# Nanobody changes against a RelE/ParE family toxin

The target is a bacterial type II toxin-antitoxin system RelE/ParE family toxin.

Target sequence: MYKIKILSRAIDSITSIVDYIAKDNLFYANQVQDYIYKSIRLLEEYPFIGPELDKKYRSIVESKYKFKIVYRISGKTVFIVGIYREQKSWK

Starting nanobody, numbered sequentially along the chain: EVQLVESGGGLVQAGGFLRLSCELRGSTSGTFNIAWFRQAPGKEREFVAGMGTFEIEAEFVKGRFTISRDNAKSTVYLQMSSLKPEDTAIYFCARSDGKGFSTRPEKWDYWGRGTQVTVSS

Folding the sequences together gives this model.
Amino acid sequence: MYKIKILSRAIDSITSIVDYIAKDNLFYANQVQDYIYKSIRLLEEYPFIGPELDKKYRSIVESKYKFKIVYRISGKTVFIVGIYREQKSWK
Amino acid sequence: EVQLVESGGGLVQAGGFLRLSCELRGSTSGTFNIAWFRQAPGKEREFVAGMGTFEIEAEFVKGRFTISRDNAKSTVYLQMSSLKPEDTAIYFCARSDGKGFSTRPEKWDYWGRGTQVTVSS
Repeated sequence: MYKIKILSRAIDSITSIVDYIAKDNLFYANQVQDYIYKSIRLLEEYPFIGPELDKKYRSIVESKYKFKIVYRISGKTVFIVGIYREQKSWK
Repeated sequence: EVQLVESGGGLVQAGGFLRLSCELRGSTSGTFNIAWFRQAPGKEREFVAGMGTFEIEAEFVKGRFTISRDNAKSTVYLQMSSLKPEDTAIYFCARSDGKGFSTRPEKWDYWGRGTQVTVSS
């Protein structure tokens, strides 16, 4: 199994997403956070499941809320480098 | 009450390695976040590495540090390798009982007194 490391900038992105939602609905904000982490955990077993964006990075899309998770693989470690919202999926 | 006690700091040559320890005293039941922060003279305290749901690292670490936890000893470790002079700082262990992980020092509930790491060139 691969090890997961999350870069601090990706944590900051998750914090921003969760804080934005929590202004209106804390319970929903927590569910979104949980689904993001659930998708990240999938990469422990299936690190190559996400299509290549270029020679260095891959991405997956979290299935329920459609957040894009960008990562790279180095040795036996998956580095989560960014979390992004799809433009229209929020509405 | 919760106490955090750091140890393992010292003087080391550039390119060397060091293992910092953070002993967790008091209540360790339940889930909580642990992190290492550092503060160089004249600078603000900055996030280094942490352990929440997953391991988190600051971008400047670039894979050089590994955080681990030994629940039987109630101790968290920071294994530092490929040390550089710019890693010279006081290293602090911190704990947060809140949900979610933050890199912001003000979001952390408990702090140790710190351990000095000095990397000579």

All structures and changes in binding reported here are computed, not measured.

## CDR2 and CDR3 contacts

The first candidate changes the binder's threonine 53 to leucine and alanine 58 to valine. Thr53 grazes target Tyr37 and Arg41, and Ala58 grazes Ser8. Predicted binding after these changes is far weaker, so the starting design remains the baseline. Leu53 only brushes Arg41, Val58 still brushes Ser8, and binder Lys99 leaves target Asn30. These small shifts do not explain so large a drop.

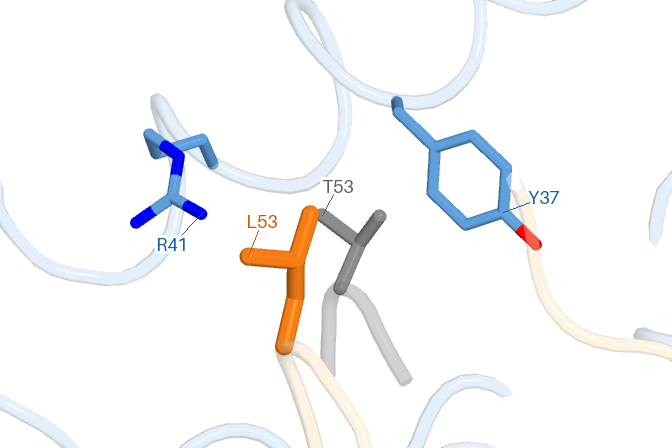
Threonine 53 to leucine near Tyr37 and Arg41, with the old side chain gray, the new one orange and target residues blue. Here and below, any dashes link polar atoms that lie close in one sampled model; only those that persist from model to model count as bonds in the text.

The next changes are glutamate 57 to isoleucine and glycine 100 to threonine. Glu57 forms a salt bridge with target Lys5, packs against Leu7 and makes backbone hydrogen bonds to Ile6 and Ser8; Gly100 skims Gln33. The predicted affinity moves upward, and this candidate becomes the baseline. Ile57 gives up only the salt bridge, Thr100 reaches target Val18, and binder Thr103 settles against Asp12. Added nonpolar contact may outweigh the lost charge pair, though neither change is isolated.

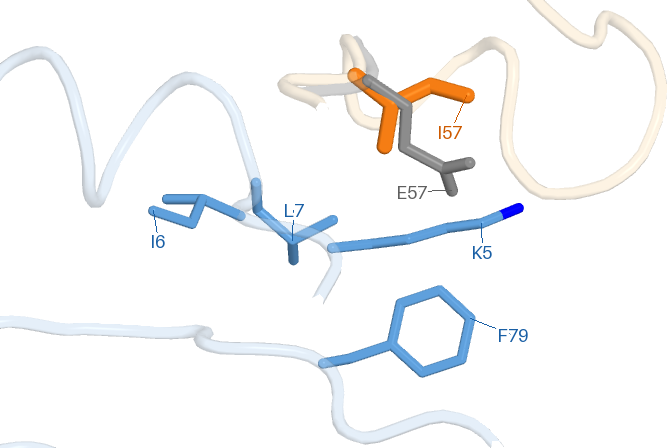
Glutamate 57 to isoleucine, with target Lys5, Ile6, Leu7 and Phe79.

In CDR3, lysine 99 to valine is paired with lysine 107 to tyrosine. Lys99 lies against target Asn30 and forms a salt bridge with Asp34, while Lys107 has no steady partner. Judged against the baseline, the pair confers diminished predicted binding and is dropped. Val99 only grazes Asn30 and Gln33, and Tyr107 grazes Asp19. Valine is probably too short to engage this helix.

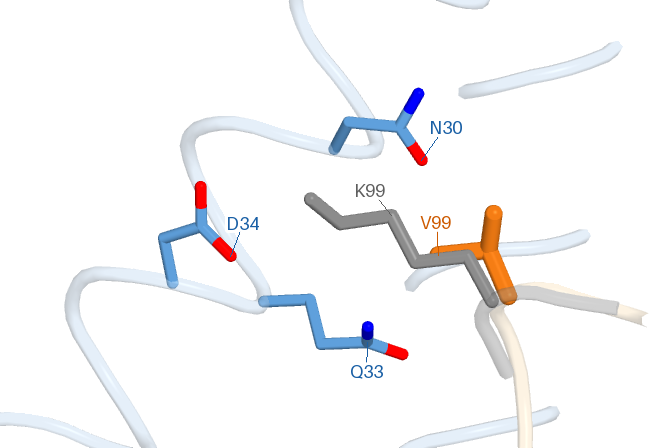
Lysine 99 to valine, with target Asn30, Gln33 and Asp34.

## The target's N-terminal strand and neighbouring helices

Another candidate carries phenylalanine 54 to methionine and glutamate 59 to aspartate. Phe54 sits among target Ile4, Ile6, Tyr37, Ile40 and Arg41, and Glu59 forms a salt bridge with Arg9. These changes decrease the binder's predicted affinity and are not kept. Met54 misses Tyr37. Asp59 trades the salt bridge for packing against Leu7 and Arg9 and a hydrogen bond to Ser8, while binder Thr103 stops packing against Asp12. Losing the aromatic contact or the charge pair could be responsible.

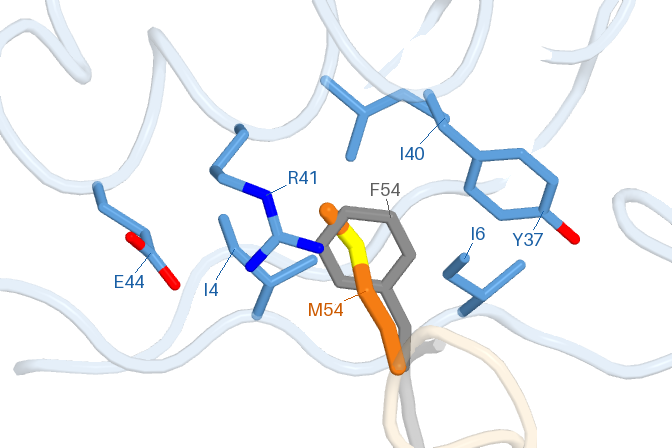
Phenylalanine 54 to methionine, with target Ile4, Ile6, Tyr37, Ile40 and Arg41.

Glutamate 55 to valine comes with threonine 103 to asparagine. Glu55 packs and forms a salt bridge with target Lys5, and bonds backbone to backbone with Ile6. Thr103 touches Ser8 and hydrogen-bonds to Asp12. In the model, the pair appears to compromise binding, and the baseline stands. Val55 loses the salt bridge, and Asn103 hydrogen-bonds to Ser8 instead of Asp12. New bonds from binder Arg104 to target Asp12 and Ser16 apparently do not compensate.

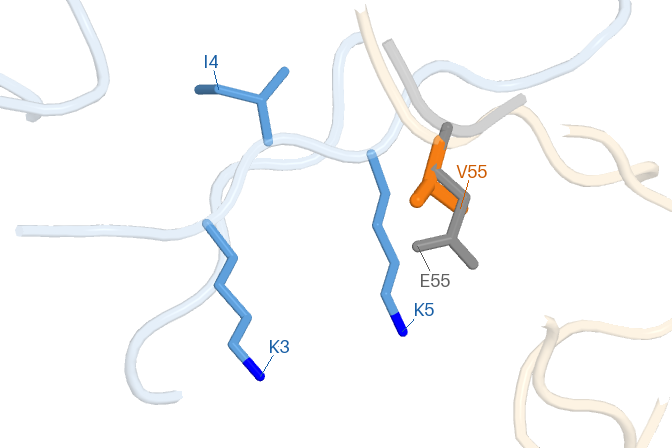
Glutamate 55 to valine, with target Lys3, Ile4 and Lys5.

Next come isoleucine 57 to threonine, at the contact with target Leu7, and threonine 103 to aspartate, at the hydrogen bond to Asp12. Predicted binding is far weaker, and both are discarded. No reliable pose emerges, but Asp103 would plausibly repel Asp12, and threonine offers Leu7 less nonpolar surface.

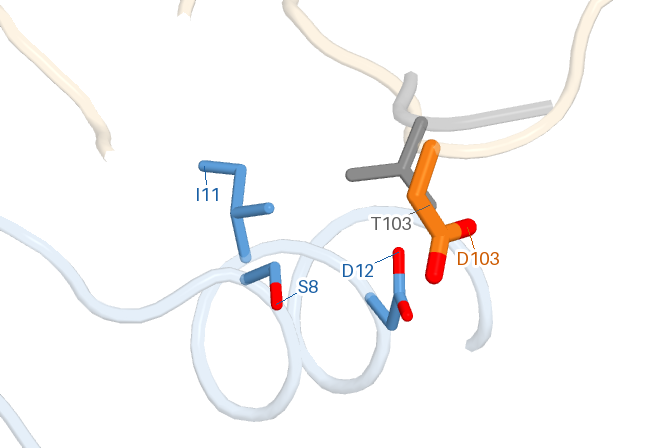
Threonine 103 to aspartate, laid onto the baseline pose, with target Ser8, Ile11 and Asp12.

Phenylalanine 54 to proline replaces the ring in the target's hydrophobic patch, and alanine 58 to threonine alters the light contact with Ser8. The computed affinity moves sharply downward, leaving the baseline unchanged. The binder cannot be placed with confidence. Proline probably underfills the patch and may distort CDR2, although Thr58 could also contribute.

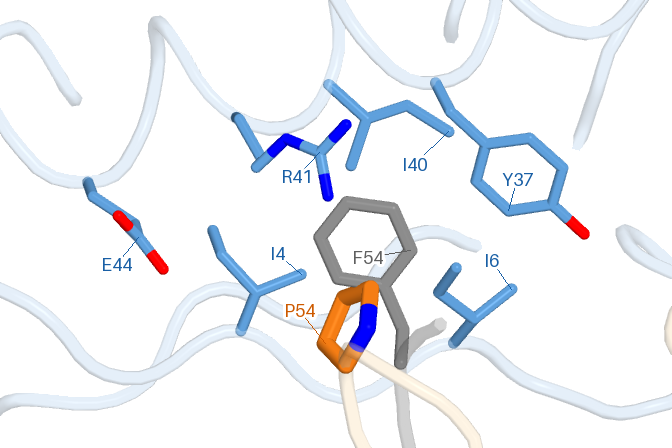
Phenylalanine 54 to proline, with target Ile4, Ile6, Tyr37, Ile40 and Arg41.

Glutamate 55 to tryptophan and glutamate 59 to proline replace the partners of target Lys5 and Arg9, respectively. Relative to the baseline, they confer greatly diminished predicted binding and are set aside. The pose is uncertain, but neither new residue can form a salt bridge, which may account for the decline.

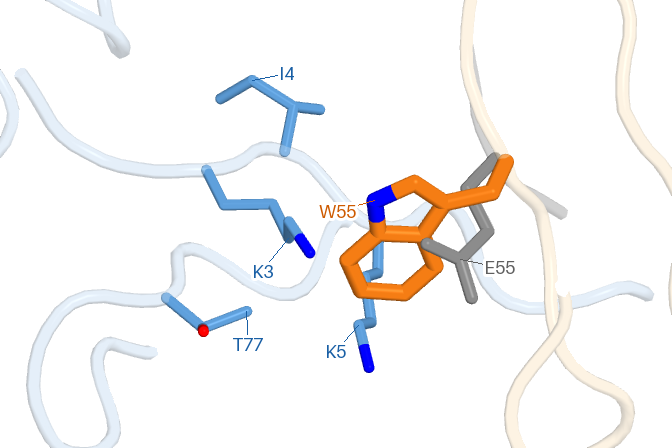
Glutamate 55 to tryptophan, laid onto the baseline pose, with target Lys3, Ile4, Lys5 and Thr77.

## The Arg9 to Asp19 helix and its surroundings

The following candidate combines glutamate 59 to tyrosine with threonine 100 to valine. The old residues engage target Arg9 and Val18, respectively. The combination decreases predicted affinity and is not retained. Tyr59 rests against Leu7 with no bridge to Arg9, and Val100 contacts Thr15 instead of Val18. Either lost contact may matter.

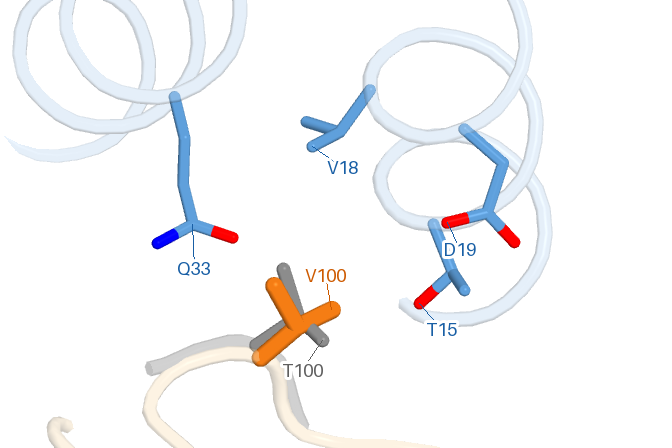
Threonine 100 to valine, with target Thr15, Val18, Asp19 and Gln33.

Isoleucine 56 to leucine is tested with alanine 58 to valine. Ile56 packs against target Ser8 and Ile11, and Ala58 skims Ser8. By prediction, the pair appears to compromise binding severely and is dropped. No dependable pose results. Every candidate that enlarges Ala58 fares poorly, suggesting limited room, though each carries another change.

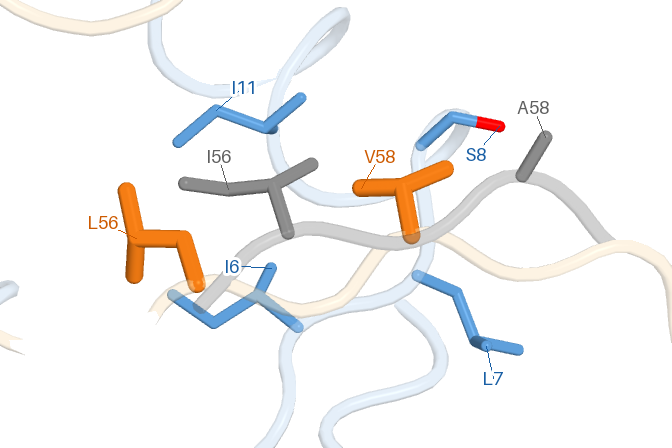
Isoleucine 56 to leucine and alanine 58 to valine, laid onto the baseline pose, with target Ile6, Leu7, Ser8 and Ile11.

Threonine 103 to aspartate returns, now with lysine 107 to asparagine. Thr103 contacts target Ser8 and Asp12, whereas Lys107 holds no stable contact. Binding is predicted to be far weaker, and the baseline stays. The pose is again unresolved. Asp103 is common to both such candidates, consistent with repulsion from Asp12.

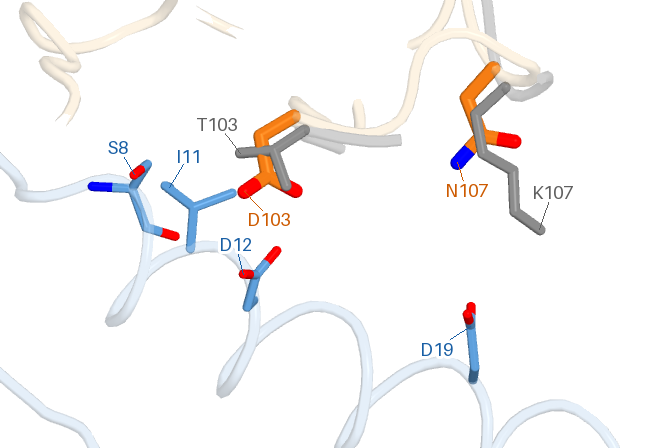
Threonine 103 to aspartate and lysine 107 to asparagine, with target Ser8, Ile11, Asp12 and Asp19.

## The Asn30 to Arg41 helix and adjoining contacts

Phenylalanine 54 to leucine accompanies lysine 99 to glutamate. Phe54 spans the patch from target Ile4 to Arg41, and Lys99 engages Asn30 and Asp34. The modelled affinity moves steeply downward, so neither is kept. Leu54 misses Tyr37 and Ile40, and Glu99 hydrogen-bonds to Asn30 without the salt bridge. Poorer filling of the patch and a negative charge near Asp34 are both likely costs.

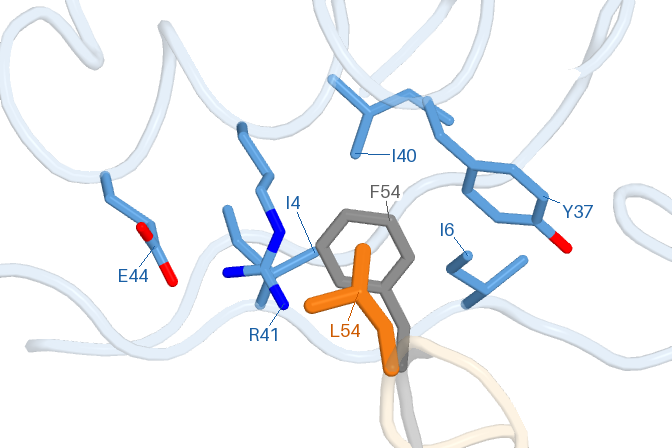
Phenylalanine 54 to leucine, with target Ile4, Ile6, Tyr37, Ile40 and Arg41.

The next candidate changes lysine 99 to arginine and lysine 107 to arginine. Lys99 contacts target Asn30 and Asp34, while Lys107 lacks a steady partner. Judged against the baseline, the pair confers improved predicted binding and becomes the new baseline. Arg99 keeps the old contacts and adds hydrogen bonds to Asn30 and, through a backbone contact, Gln33. Arg107 forms a salt bridge with Asp19, and binder Glu59 now packs against Leu7. Arginine's reach and broad hydrogen-bonding group probably suit these polar sites.

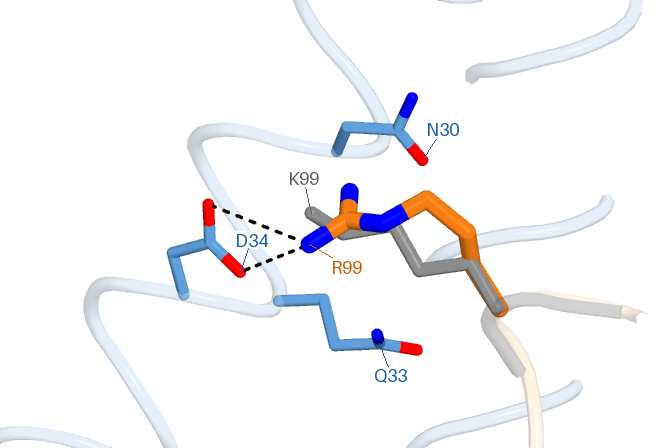
Lysine 99 to arginine, with target Asn30, Gln33 and Asp34.

Glutamate 55 to aspartate is combined with phenylalanine 101 to asparagine. Glu55 pairs with target Lys5; Phe101 packs against Ile11 and makes a backbone hydrogen bond with Thr15. These changes greatly decrease predicted affinity and are discarded. Asp55 retains only the backbone bond to Ile6, and Asn101 merely grazes Ile11 and Thr15. Binder Thr53 leaves Tyr37 and Arg99 loosens from Asn30 and Gln33, although Arg104 gains a bridge to Asp19. Both replacements seem too small for their sites.

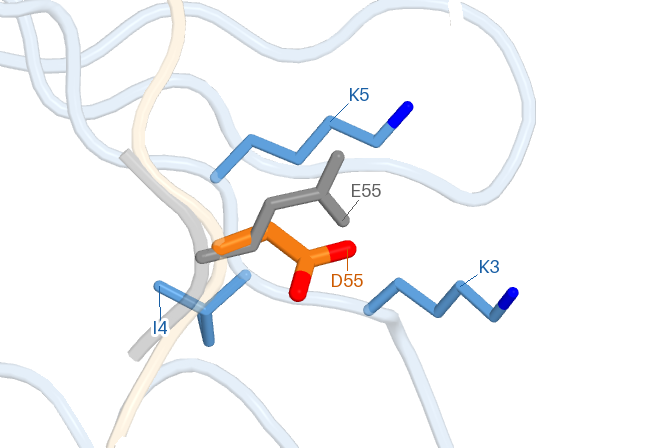
Glutamate 55 to aspartate, with target Lys3, Ile4 and Lys5.

Threonine 53 to aspartate comes with arginine 99 to tyrosine. Thr53 rests against target Tyr37, and Arg99 engages Asn30, Gln33 and Asp34. The pair appears to be about neutral for predicted binding, so the baseline stands. Asp53 keeps Tyr37 and adds a backbone hydrogen bond with Arg41. Tyr99 retains the Asn30 packing and Gln33 bond but loses the salt bridge and the hydrogen bond to Asn30. Gains and losses may cancel, or the bridge may be dispensable.

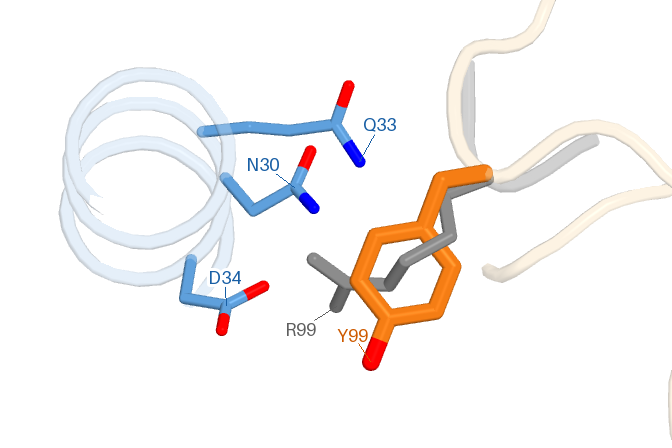
Arginine 99 to tyrosine, with target Asn30, Gln33 and Asp34.

Phenylalanine 54 to alanine removes the ring from the target's hydrophobic patch, and serine 102 to proline alters a glancing contact with Thr15. Predicted binding after these changes is far weaker, and neither is kept. No trustworthy pose is found. Alanine probably leaves the patch unfilled, and proline may constrain CDR3.

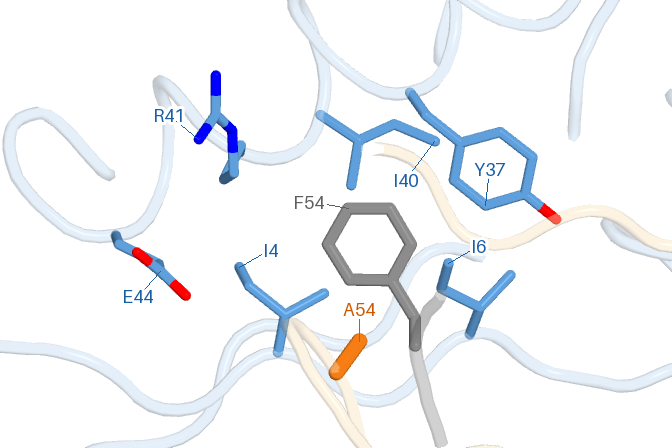
Phenylalanine 54 to alanine, with target Ile4, Ile6, Tyr37, Ile40 and Arg41.

## What the predictions favor

The best design carries glutamate 57 to isoleucine, glycine 100 to threonine, lysine 99 to arginine and lysine 107 to arginine. It is predicted to bind far better than the start, with a confidently modelled interface.

Final sequence: EVQLVESGGGLVQAGGFLRLSCELRGSTSGTFNIAWFRQAPGKEREFVAGMGTFEIIAEFVKGRFTISRDNAKSTVYLQMSSLKPEDTAIYFCARSDGRTFSTRPERWDYWGRGTQVTVSS

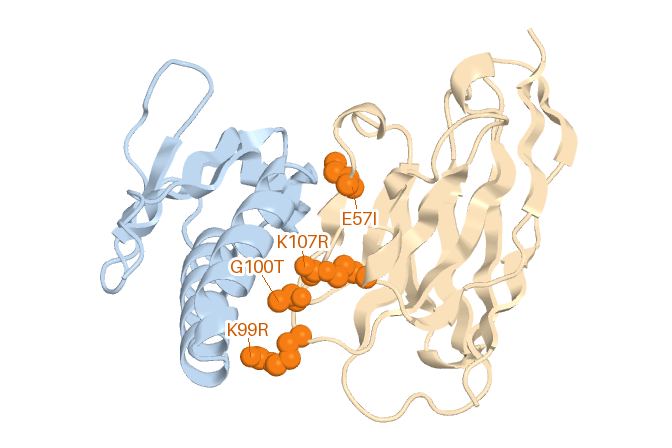
The final complex, with the target pale blue, the binder pale orange and the changed side chains as orange spheres.

Because changes come in pairs, single-position preferences are inferences. In CDR2, the predictions favor Phe54 in the patch around target Ile6, Tyr37 and Ile40, Glu55 opposite Lys5, and Ile56 against Ile11. The backbones of residues 55 and 57 pair with the target strand, and the nonpolar Ile57 covers Leu7 and Phe79. Ala58 is best left small and Glu59 retained, although its bridge to Arg9 is absent from the final model.

In CDR3, they favor a long side chain at 99 against target Asn30, Thr100 against Val18, an aromatic ring at 101 against Ile11, the Thr103 hydroxyl toward Asp12, and Arg107 toward Asp19. They argue against replacing Phe54 with a nonaromatic residue, introducing proline at 54, 59 or 102, and placing negative charge opposite target Asp12 or Asp34.